The target was a nucleotidyltransferase from a Pseudomonadota bacterium, possibly one domain of a larger protein.

Target sequence: MVLAEPISVALEVAAVLERLGVRFGLGGSVASSVYGVPRSTHDVDLVAELERQHVAPLVDALALHFHVDADLVREAVERGSSFNAIHLATMMKVDVFVSTGSAFHRRELARLRSITVEGRVLPVVSPEDIVVEKLRCFRLGGGASERQWRDAVAVLRVQGPRLDASYLREWAAALGVPDDLERALAEAADNDS

The starting design was an 89-residue minibinder: RSLLEEARELFEELRALFRRFEASGGNDERLFRSLDRFMERFADFYIKNPSFRDPRQRRNSERNRLFRRFLKLYNRWLRIERRRRGRRR

In silico complex, binder last:
């Protein structure tokens, strides 16, 4: 399975977050592979409700198998940004995005899906939220990332009528990508001939 | 040339390039792109050569010390890359 290595790395981080009582979800390419067309990836993305008290124990728990910078973790938690942990055995990058109290982040965490992956149940960001995030990443990259675009379209195509279209439109507009969403929806609706 | 000698040379090249980039105030686009390519190449070197990445054996060996020094620069680079590109997930 093309997701075996990323899932294995995600499980290591997930176990630490679970022990700390931190709410989290798998995002990025792993999530879009779950809902759309699987592809290999060198990145694992997580959203996590990390607070100041979690910094030291998270860094200590990860240190055996990951390279992680305690100062950068603390900064990410304080500013609501992100940090990297580098998995030593594979060099896979784990990007951890600190969930803030924003309206979108609260909705994202409230909408996590429990998905069985490699025989384990893991919380995964919803397919609607992944589409919107992929389109946002596409736009922030100047519209050049064909991979982010294809991931978003694949989720739209595979999930089809199961998606909440009004939710998609609301949050695409809120995050500045309403036109990108309409283009992606049109592409997904085309016969893939 | 041995694998260890190759790793030393790559690391010194990386350090020199990183220093030039920092001396430019972090504004030289050609140096930024050169660093971006170099970081991927050097990460690939470590992927292909797992003996450099064994944290449980020979922690004080030169191979492990070079790897740890690379990781410090790589993590600094990822922060710079993220800020400059405005990247989220």
């Amino acid at each position: 399975m093309v997701l075996a290595e990323p899932i294995s790395v995600a499980l290591e981080v997930a176990a630490v977050l679970e022990r700390l009582g931190v709410r989290f979800g798998l995002g990025g390419s792993v999530a879009s592979s779950v809902y759309g067309v699987p592809r290999s990836t060198h990145d694992v993305d997580l959203v996590a409700e990390l607070e100041r008290q979690h910094v030291a124990p998270l860094v200590d728990a990860l240190a055996l198998h990951f390279h992680v910078d305690a100062d950068l973790v603390r900064e990410a938690v304080e500013r609501g940004s992100s940090f990297n942990a580098i998995h030593l055995a594979t060099m896979m990058k784990v990007d951890v995005f600190v969930s803030t109290g924003s309206a979108f982040h609260r909705r994202e965490l409230a909408r996590l899906r429990s998905i069985t992956v490699e025989g384990r149940v893991l919380p995964v960001v919803s397919p609607e939220d992944i589409v919107v995030e992929k389109l946002r990443c596409f736009r922030l990259g100047g519209g050049a990332s064909e991979r982010q675009w294809r991931d978003a379209v694949a989720v739209l195509r595979v999930q089809g009528p199961r998606l909440d279209a009004s939710y998609l439109r609301e949050w695409a507009a809120a995050l500045g990508v309403p036109d990108d969403l309409e283009r992606a929806l049109a592409e997904a609706a085309d016969n893939d001939s | 040339r041995s694998l260890l000698e190759e790793a030393r040379e790559l690391f010194e090249e990386l350090r020199a390039l990183f220093r030039r980039f920092e001396a430019s105030g972090g504004n030289d686009e050609r140096l930024f792109r050169s660093l971006d390519r170099f970081m991927e190449r050097f990460a690939d070197f470590y992927i292909k050569n797992p003996s450099f990445r064994d944290p449980r054996q020979r922690r004080n060996s030169e191979r492990n010390r070079l790897f740890r020094r690379f990781l410090k620069l790589y993590n600094r680079w990822l922060r710079i890359e993220r800020r400059r590109r405005g990247r989220r997930r």

The site centred on target strands carrying Ser82, Asn84, Ile86, Met91, Lys93 and Phe97, bordered by loop residues His67 and Leu88. The binder approached it mainly through its third helix. All structures and outcomes here were computed, not measured: effects on binding were predicted by evaluating modelled interfaces.

## Variant 1: F67N+R83S

Binder Phe67 packed against target Leu88 and Met91, while binder Arg83 formed a salt bridge with target Glu75. Computed binding went down sharply, and no reliable pose emerged. Losing a hydrophobic anchor, a charge pair or both may explain it.

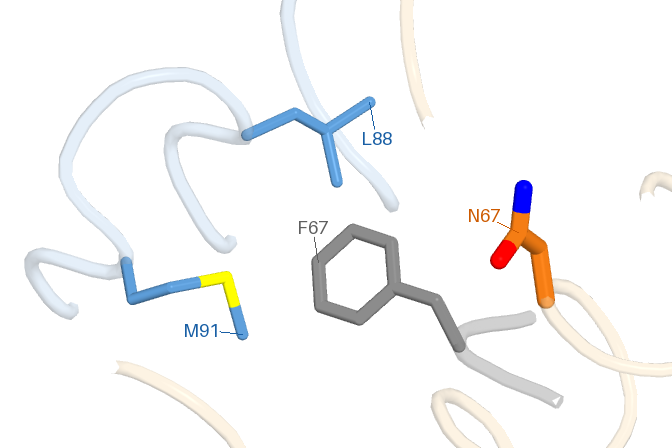
F67N beside target Leu88 and Met91, with the old side chain gray, the new one orange and target residues blue. The close-ups each come from a single predicted structure, whose polar contacts are dashed; only those that persist from model to model count as bonds in the text.

## Variant 2: E12R+Y46F+I47K

Binder Glu12 and Tyr46 had no lasting contacts, and Ile47 rested on target Met91. This variant scored above the starting design and became the current lead. Binder Lys47 kept the Met91 contact and paired with target Glu5, Phe46 grazed Met91, and Arg12 remained unengaged. Binder Glu40 also gained a salt bridge to target Lys93. The added charge pairs plausibly helped, though no substitution was isolated.

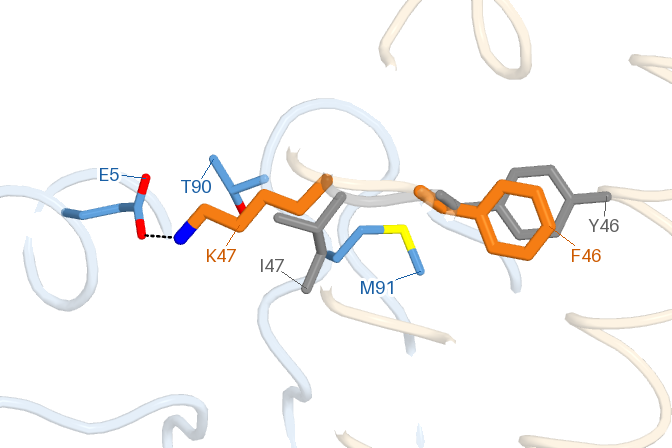
I47K and Y46F with target Glu5, Thr90 and Met91.

## Variant 3: A43Y+Y74D+R87Y

Binder Ala43 brushed target Met91, Tyr74 lay against target Ile86 and Lys93, and Arg87 against target Phe97. The variant was a poorer predicted binder than the current lead. In a shifted pose, binder Tyr43 packed on target Ile86, Met91 and Lys93, but Tyr87 made only glancing contacts. Binder Asp74 took over from Glu40 in pairing with target Lys93, perhaps a poor exchange for aromatic packing.

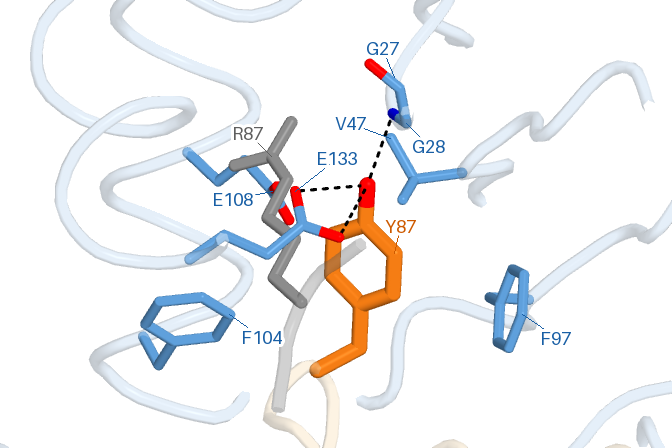
R87Y near target Val47, Phe97 and Glu108, with the old binder overlaid on the new pose.

## Variant 4: R82K+R88H

Binder Arg82 hydrogen-bonded to target Ser82 and Asn84, paired with Asp95 and packed on Phe97. Binder Arg88 only skimmed target Phe97 and Cys137. Computed binding went up, making this the current lead. Binder Lys82 preserved those polar links and the Phe97 packing, while His88 added a backbone hydrogen bond to target Arg136. Keeping one network while adding a link may account for the gain.

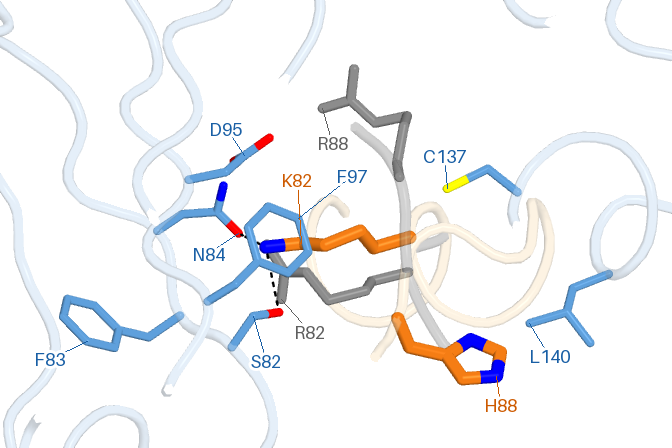
R82K and R88H with target Ser82, Asn84, Asp95, Phe97 and Cys137.

## Variant 5: A43K+Y74F

Binder Ala43 lightly met target Met91, and Tyr74 packed on target Ile86 and Lys93. The pair was predicted to be very harmful, leaving no dependable pose. A lysine near target Lys93 could be repelled, or the tyrosine hydroxyl could matter; the two effects could not be separated.

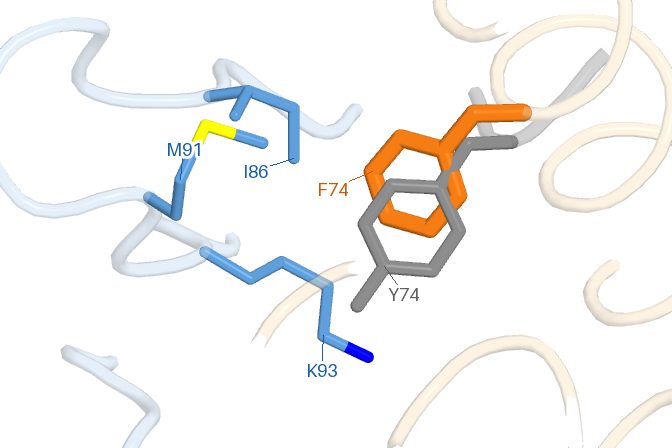
Y74F with target Ile86, Met91 and Lys93.

## Variant 6: F70P+K72E+R89V

Binder Phe70 and Lys72 grazed target Met91 and His67, respectively. Binder Arg89 packed on target Phe97, hydrogen-bonded to His105 and bridged Glu108 and Glu133. The variant scored far below the current lead. The pose moved, and binder Val89 only brushed target His105 and Arg136. Valine cannot pair with acids, and proline probably strained the third helix.

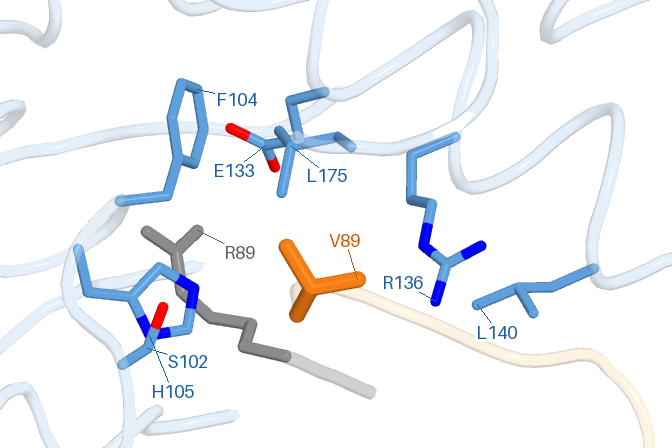
R89V near target His105, Glu133 and Arg136.

## Variant 7: N75L+R87F

Binder Asn75 touched target His67, and Arg87 formed salt bridges with target Asp45 and Asp95. Computed binding stayed about level, so the current lead was kept. Binder Leu75 spread across target His67, Val68, Asn84 and Ile86, while Phe87 settled on target Arg136 and Leu140. New packing may have offset the lost charge pairs.

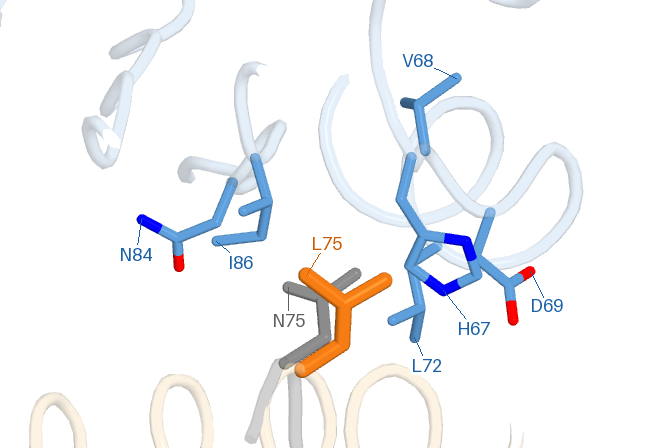
N75L with target His67, Val68, Asn84 and Ile86.

## Variant 8: Y74L+K82Y+G86Y

Binder Tyr74 covered target Ile86 and Lys93, Lys82 linked target Ser82, Asn84 and Asp95, and Gly86 skimmed target Cys137, Leu140 and Gly141. Computed binding went down steeply, with no trustworthy pose. The variant removed an aromatic ring at 74 and a charge at 82, and added bulk at a flexible glycine; any of these could be responsible.

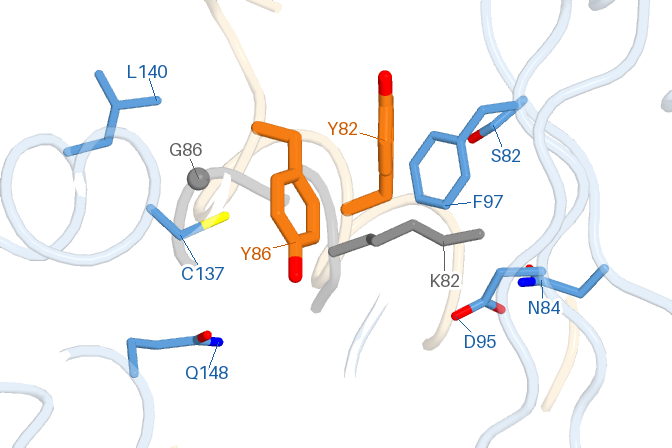
K82Y and G86Y with target Ser82, Asp95, Cys137 and Leu140.

## Variant 9: A43V+L78I+R89A

Binder Ala43 bordered target Met91, Leu78 packed on target Asn84, Ile86 and Lys93, and Arg89 reached target Phe97, His105, Glu108 and Glu133. This was a much poorer predicted binder. Binder Val43 and Ile78 kept their predecessors' partners, but Ala89 lost them all, and binder Arg79 lost its salt bridge to target Glu75. Shortening Arg89 was the likeliest cost.

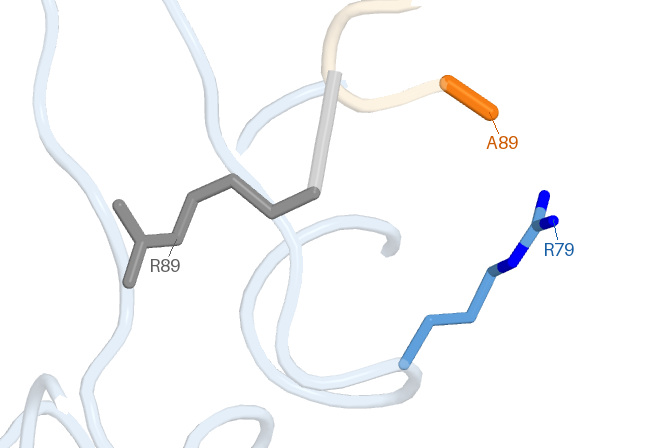
R89A with target Arg79, the old binder overlaid on the new pose.

## Variant 10: L71F+L78I+H88Y

Binder Leu71 sat on target His67 and Ile86, Leu78 on target Asn84, Ile86 and Lys93, and His88 made a backbone hydrogen bond to target Arg136. The result scored well below the current lead. Binder Ile78 lost target Asn84, and Tyr88 traded the hydrogen bond for packing on target Leu140. Binder Phe71 extended to target Leu88 and Met91, possibly crowding out binder Arg53 and Phe67, which both lost Met91.

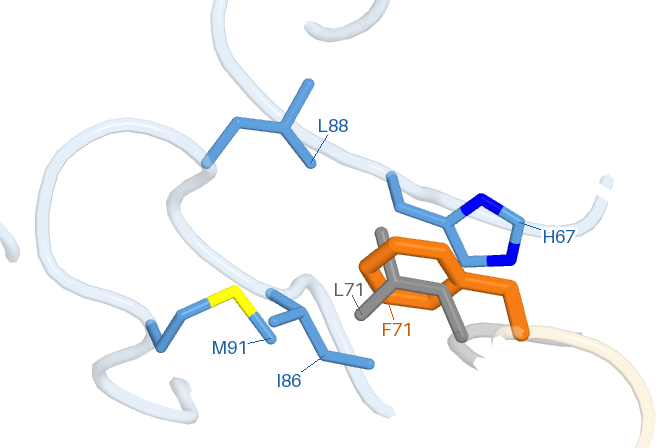
L71F with target His67, Ile86, Leu88 and Met91.

## Variant 11: A43I+L78V

Binder Ala43 just reached target Met91, and Leu78 lay over target Asn84, Ile86 and Lys93. These substitutions were predicted to be strongly harmful. Binder Ile43 packed on target Met91, but Val78 met only target Leu72 and Asn84, and the pose shifted, breaking neighbouring contacts. Valine, shorter and less suited to helices, may have filled leucine's place badly.

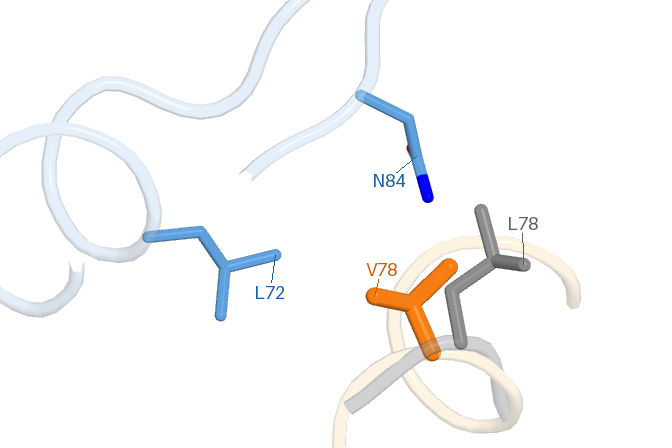
L78V with target Leu72 and Asn84, the old binder overlaid on the new pose.

## Variant 12: F67Y+N75H+L78E

Binder Phe67 contacted target Leu88 and Met91, Asn75 target His67, and Leu78 target Asn84, Ile86 and Lys93. Computed binding went down by a wide margin. Binder Tyr67 added a hydrogen bond to the target Leu88 backbone, His75 reached target Ile86, and Glu78 made polar links to target Asn84 and Lys93. Those links may not have repaid the cost of stripping water from a carboxylate.

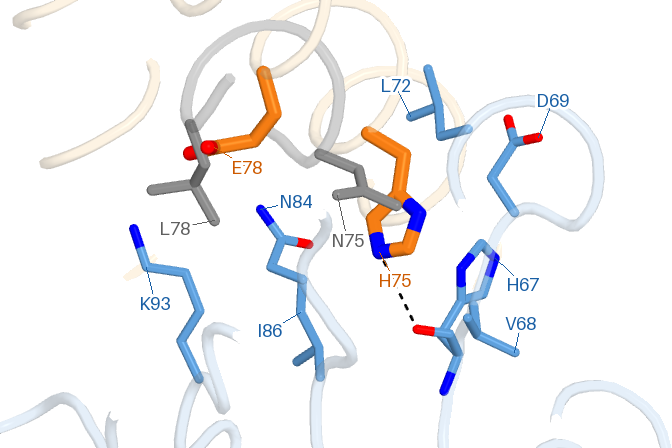
N75H and L78E with target His67, Asn84, Ile86 and Lys93.

## Variant 13: E40I+R53K+L71A

Binder Glu40 paired with target Lys93, Arg53 hydrogen-bonded to the backbone of target Leu88 and Ala89, and Leu71 packed on target His67 and Ile86. The variant scored below the current lead. Binder Ile40 made no lasting contact, Lys53 lost the bond to target Ala89, and Ala71 lost target Ile86. These losses probably outweighed new contacts, including a salt bridge from binder Glu81 to target Lys93.

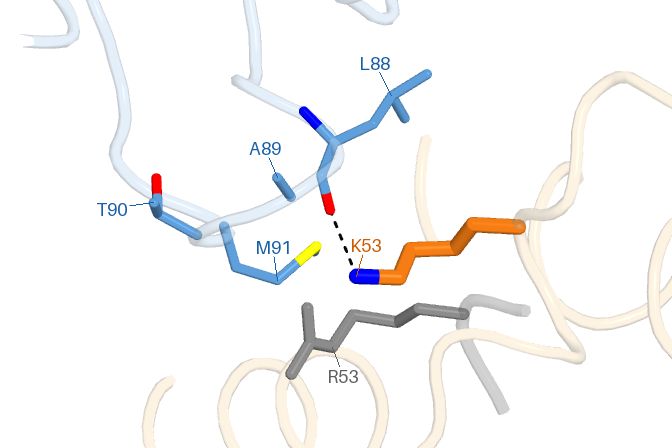
R53K with target Leu88, Ala89, Thr90 and Met91.

## Variant 14: L71F+K72M+K82L

Binder Leu71 rested on target His67 and Ile86, Lys72 grazed His67, and Lys82 bonded to target Ser82, Asn84 and Asp95. A far poorer predicted binder resulted. Binder Phe71 again reached target Met91 as binder Arg53 and Phe67 lost it, and Met72 was unengaged. Binder Leu82 merely packed on target Asp95, so crowding and lost polar bonds were both plausible causes.

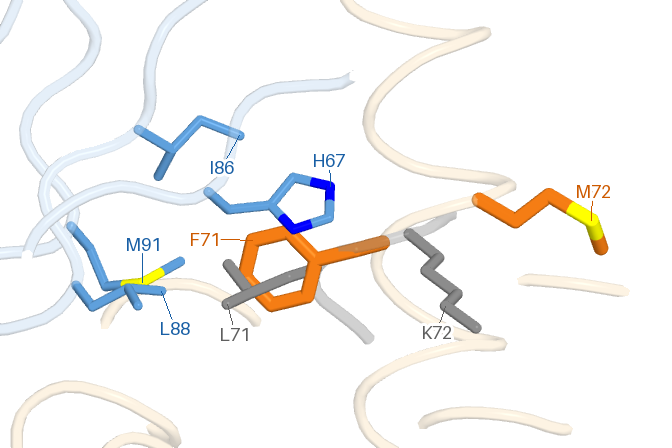
L71F and K72M with target His67, Ile86, Leu88 and Met91.

## Variant 15: A43T+F67Y+H88A

Binder Ala43 brushed target Met91, Phe67 packed on target Leu88 and Met91, and His88 bonded through backbone to target Arg136. Computed binding went up, and this became the current lead. Binder Thr43 packed on target Met91, and Ala88 tucked against target Glu133 and Lys134. Binder Tyr67 kept its packing and replaced Arg53 in bonding to the target Leu88 backbone. Closer fit may explain the gain. Since F67Y also appeared in variant 12, it did not ensure improvement.

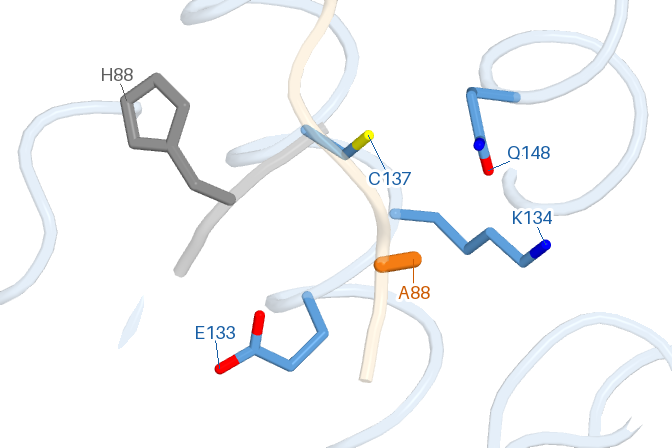
H88A with target Glu133 and Lys134, the old binder overlaid on the new pose.

## Variant 16: S34Q+R56D+L78Y

Binder Ser34 and Arg56 lacked stable contacts, while Leu78 packed on target Asn84 and Lys93. This combination scored far below the current lead. Binder Gln34 and Asp56 stayed unengaged, and Tyr78 hydrogen-bonded to target Asp43 and Asp95. Its bulk may have disturbed its neighbours, as binder Arg79 lost its link to target Glu75, and Lys82 its bond to target Ser82.

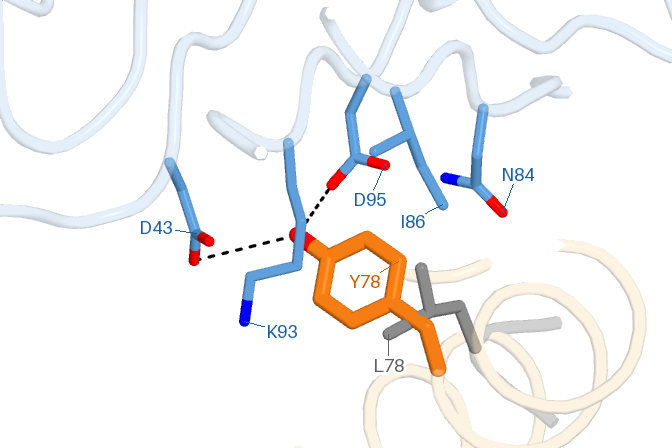
L78Y with target Asp43, Asn84, Lys93 and Asp95.

## Variant 17: F11Y+P50A+L78Y

Binder Phe11 and Pro50 held no steady contacts, and Leu78 lay on target Asn84 and Lys93. Computed binding went down greatly. Only Tyr78 among the new residues engaged the target, again bonding to Asp43 and Asp95. The salt bridge from binder Arg79 to target Glu75 broke again, suggesting the same disturbance.

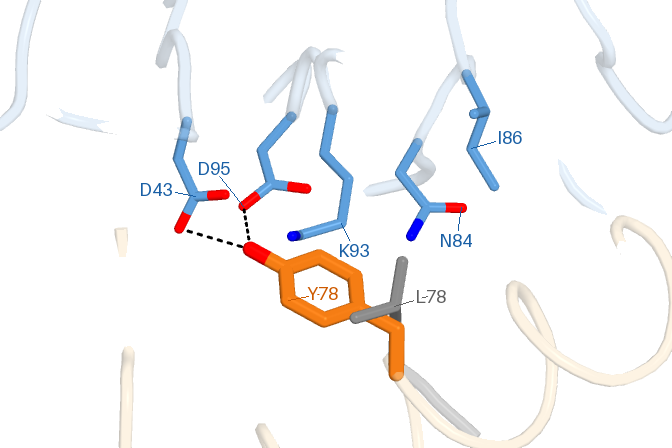
L78Y amid target Asp43, Ile86, Lys93 and Asp95.

## Variant 18: R19E+R59V+L78Y

Binder Arg19 and Arg59 had no persistent partners, while Leu78 met target Asn84 and Lys93. The set was predicted to be very harmful. Binder Glu19 and Val59 stayed unengaged, Tyr78 bonded to target Asp95, and Arg89 lost packing on target His105. These contacts did not explain so large a drop, but L78Y's recurrence with different companions made it the likely cause.

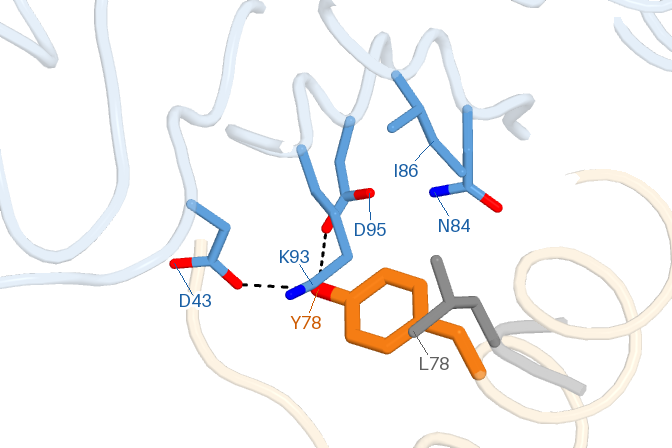
L78Y beside target Asn84, Lys93 and Asp95.

## What the target wanted from a binder

The best design was variant 15, a far better predicted binder than the start, with a confidently modelled interface. It carried E12R+A43T+Y46F+I47K+F67Y+R82K+R88A.

Final sequence: RSLLEEARELFRELRALFRRFEASGGNDERLFRSLDRFMERFTDFFKKNPSFRDPRQRRNSERNRLYRRFLKLYNRWLRIEKRRRGRAR

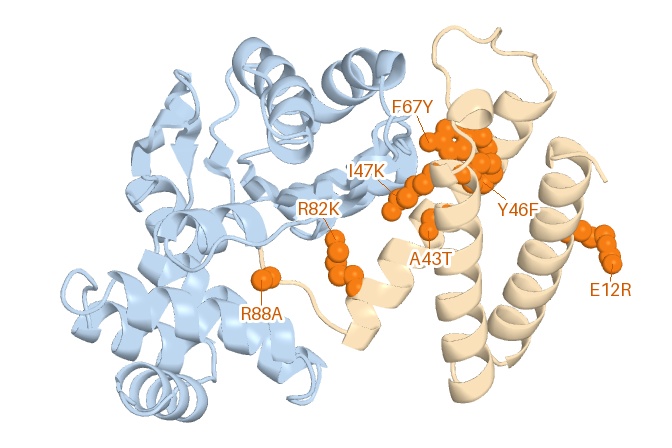
The final complex, with the target pale blue, the binder pale orange and side chains changed from the start as orange spheres.

The predictions favored a fitted, largely hydrophobic surface over target Ile86, Leu88 and Met91. The binder supplied it with a modest side chain at 43, aromatic rings at 46 and 67, leucine at 71 and tyrosine at 74, while its Arg53 held the target loop's backbone. Leucine was preferred at binder position 78, where every variant with isoleucine, valine, glutamate or tyrosine scored far lower.

Toward the binder's end, the predictions favored positive charges facing target acids: Lys82 at Asp95, and Arg89 at Glu108, with its long side chain also packing on Phe97 and His105. Alanine suited binder position 88, while 75 and 87 tolerated a joint hydrophobic swap.

Although substitutions were never tested singly, the predictions argued against extra bulk at binder positions 71 and 78, replacing Tyr74, proline in the third helix, and removing the charge at 82 or 89. New hydrogen bonds did not reliably compensate for a disturbed fit.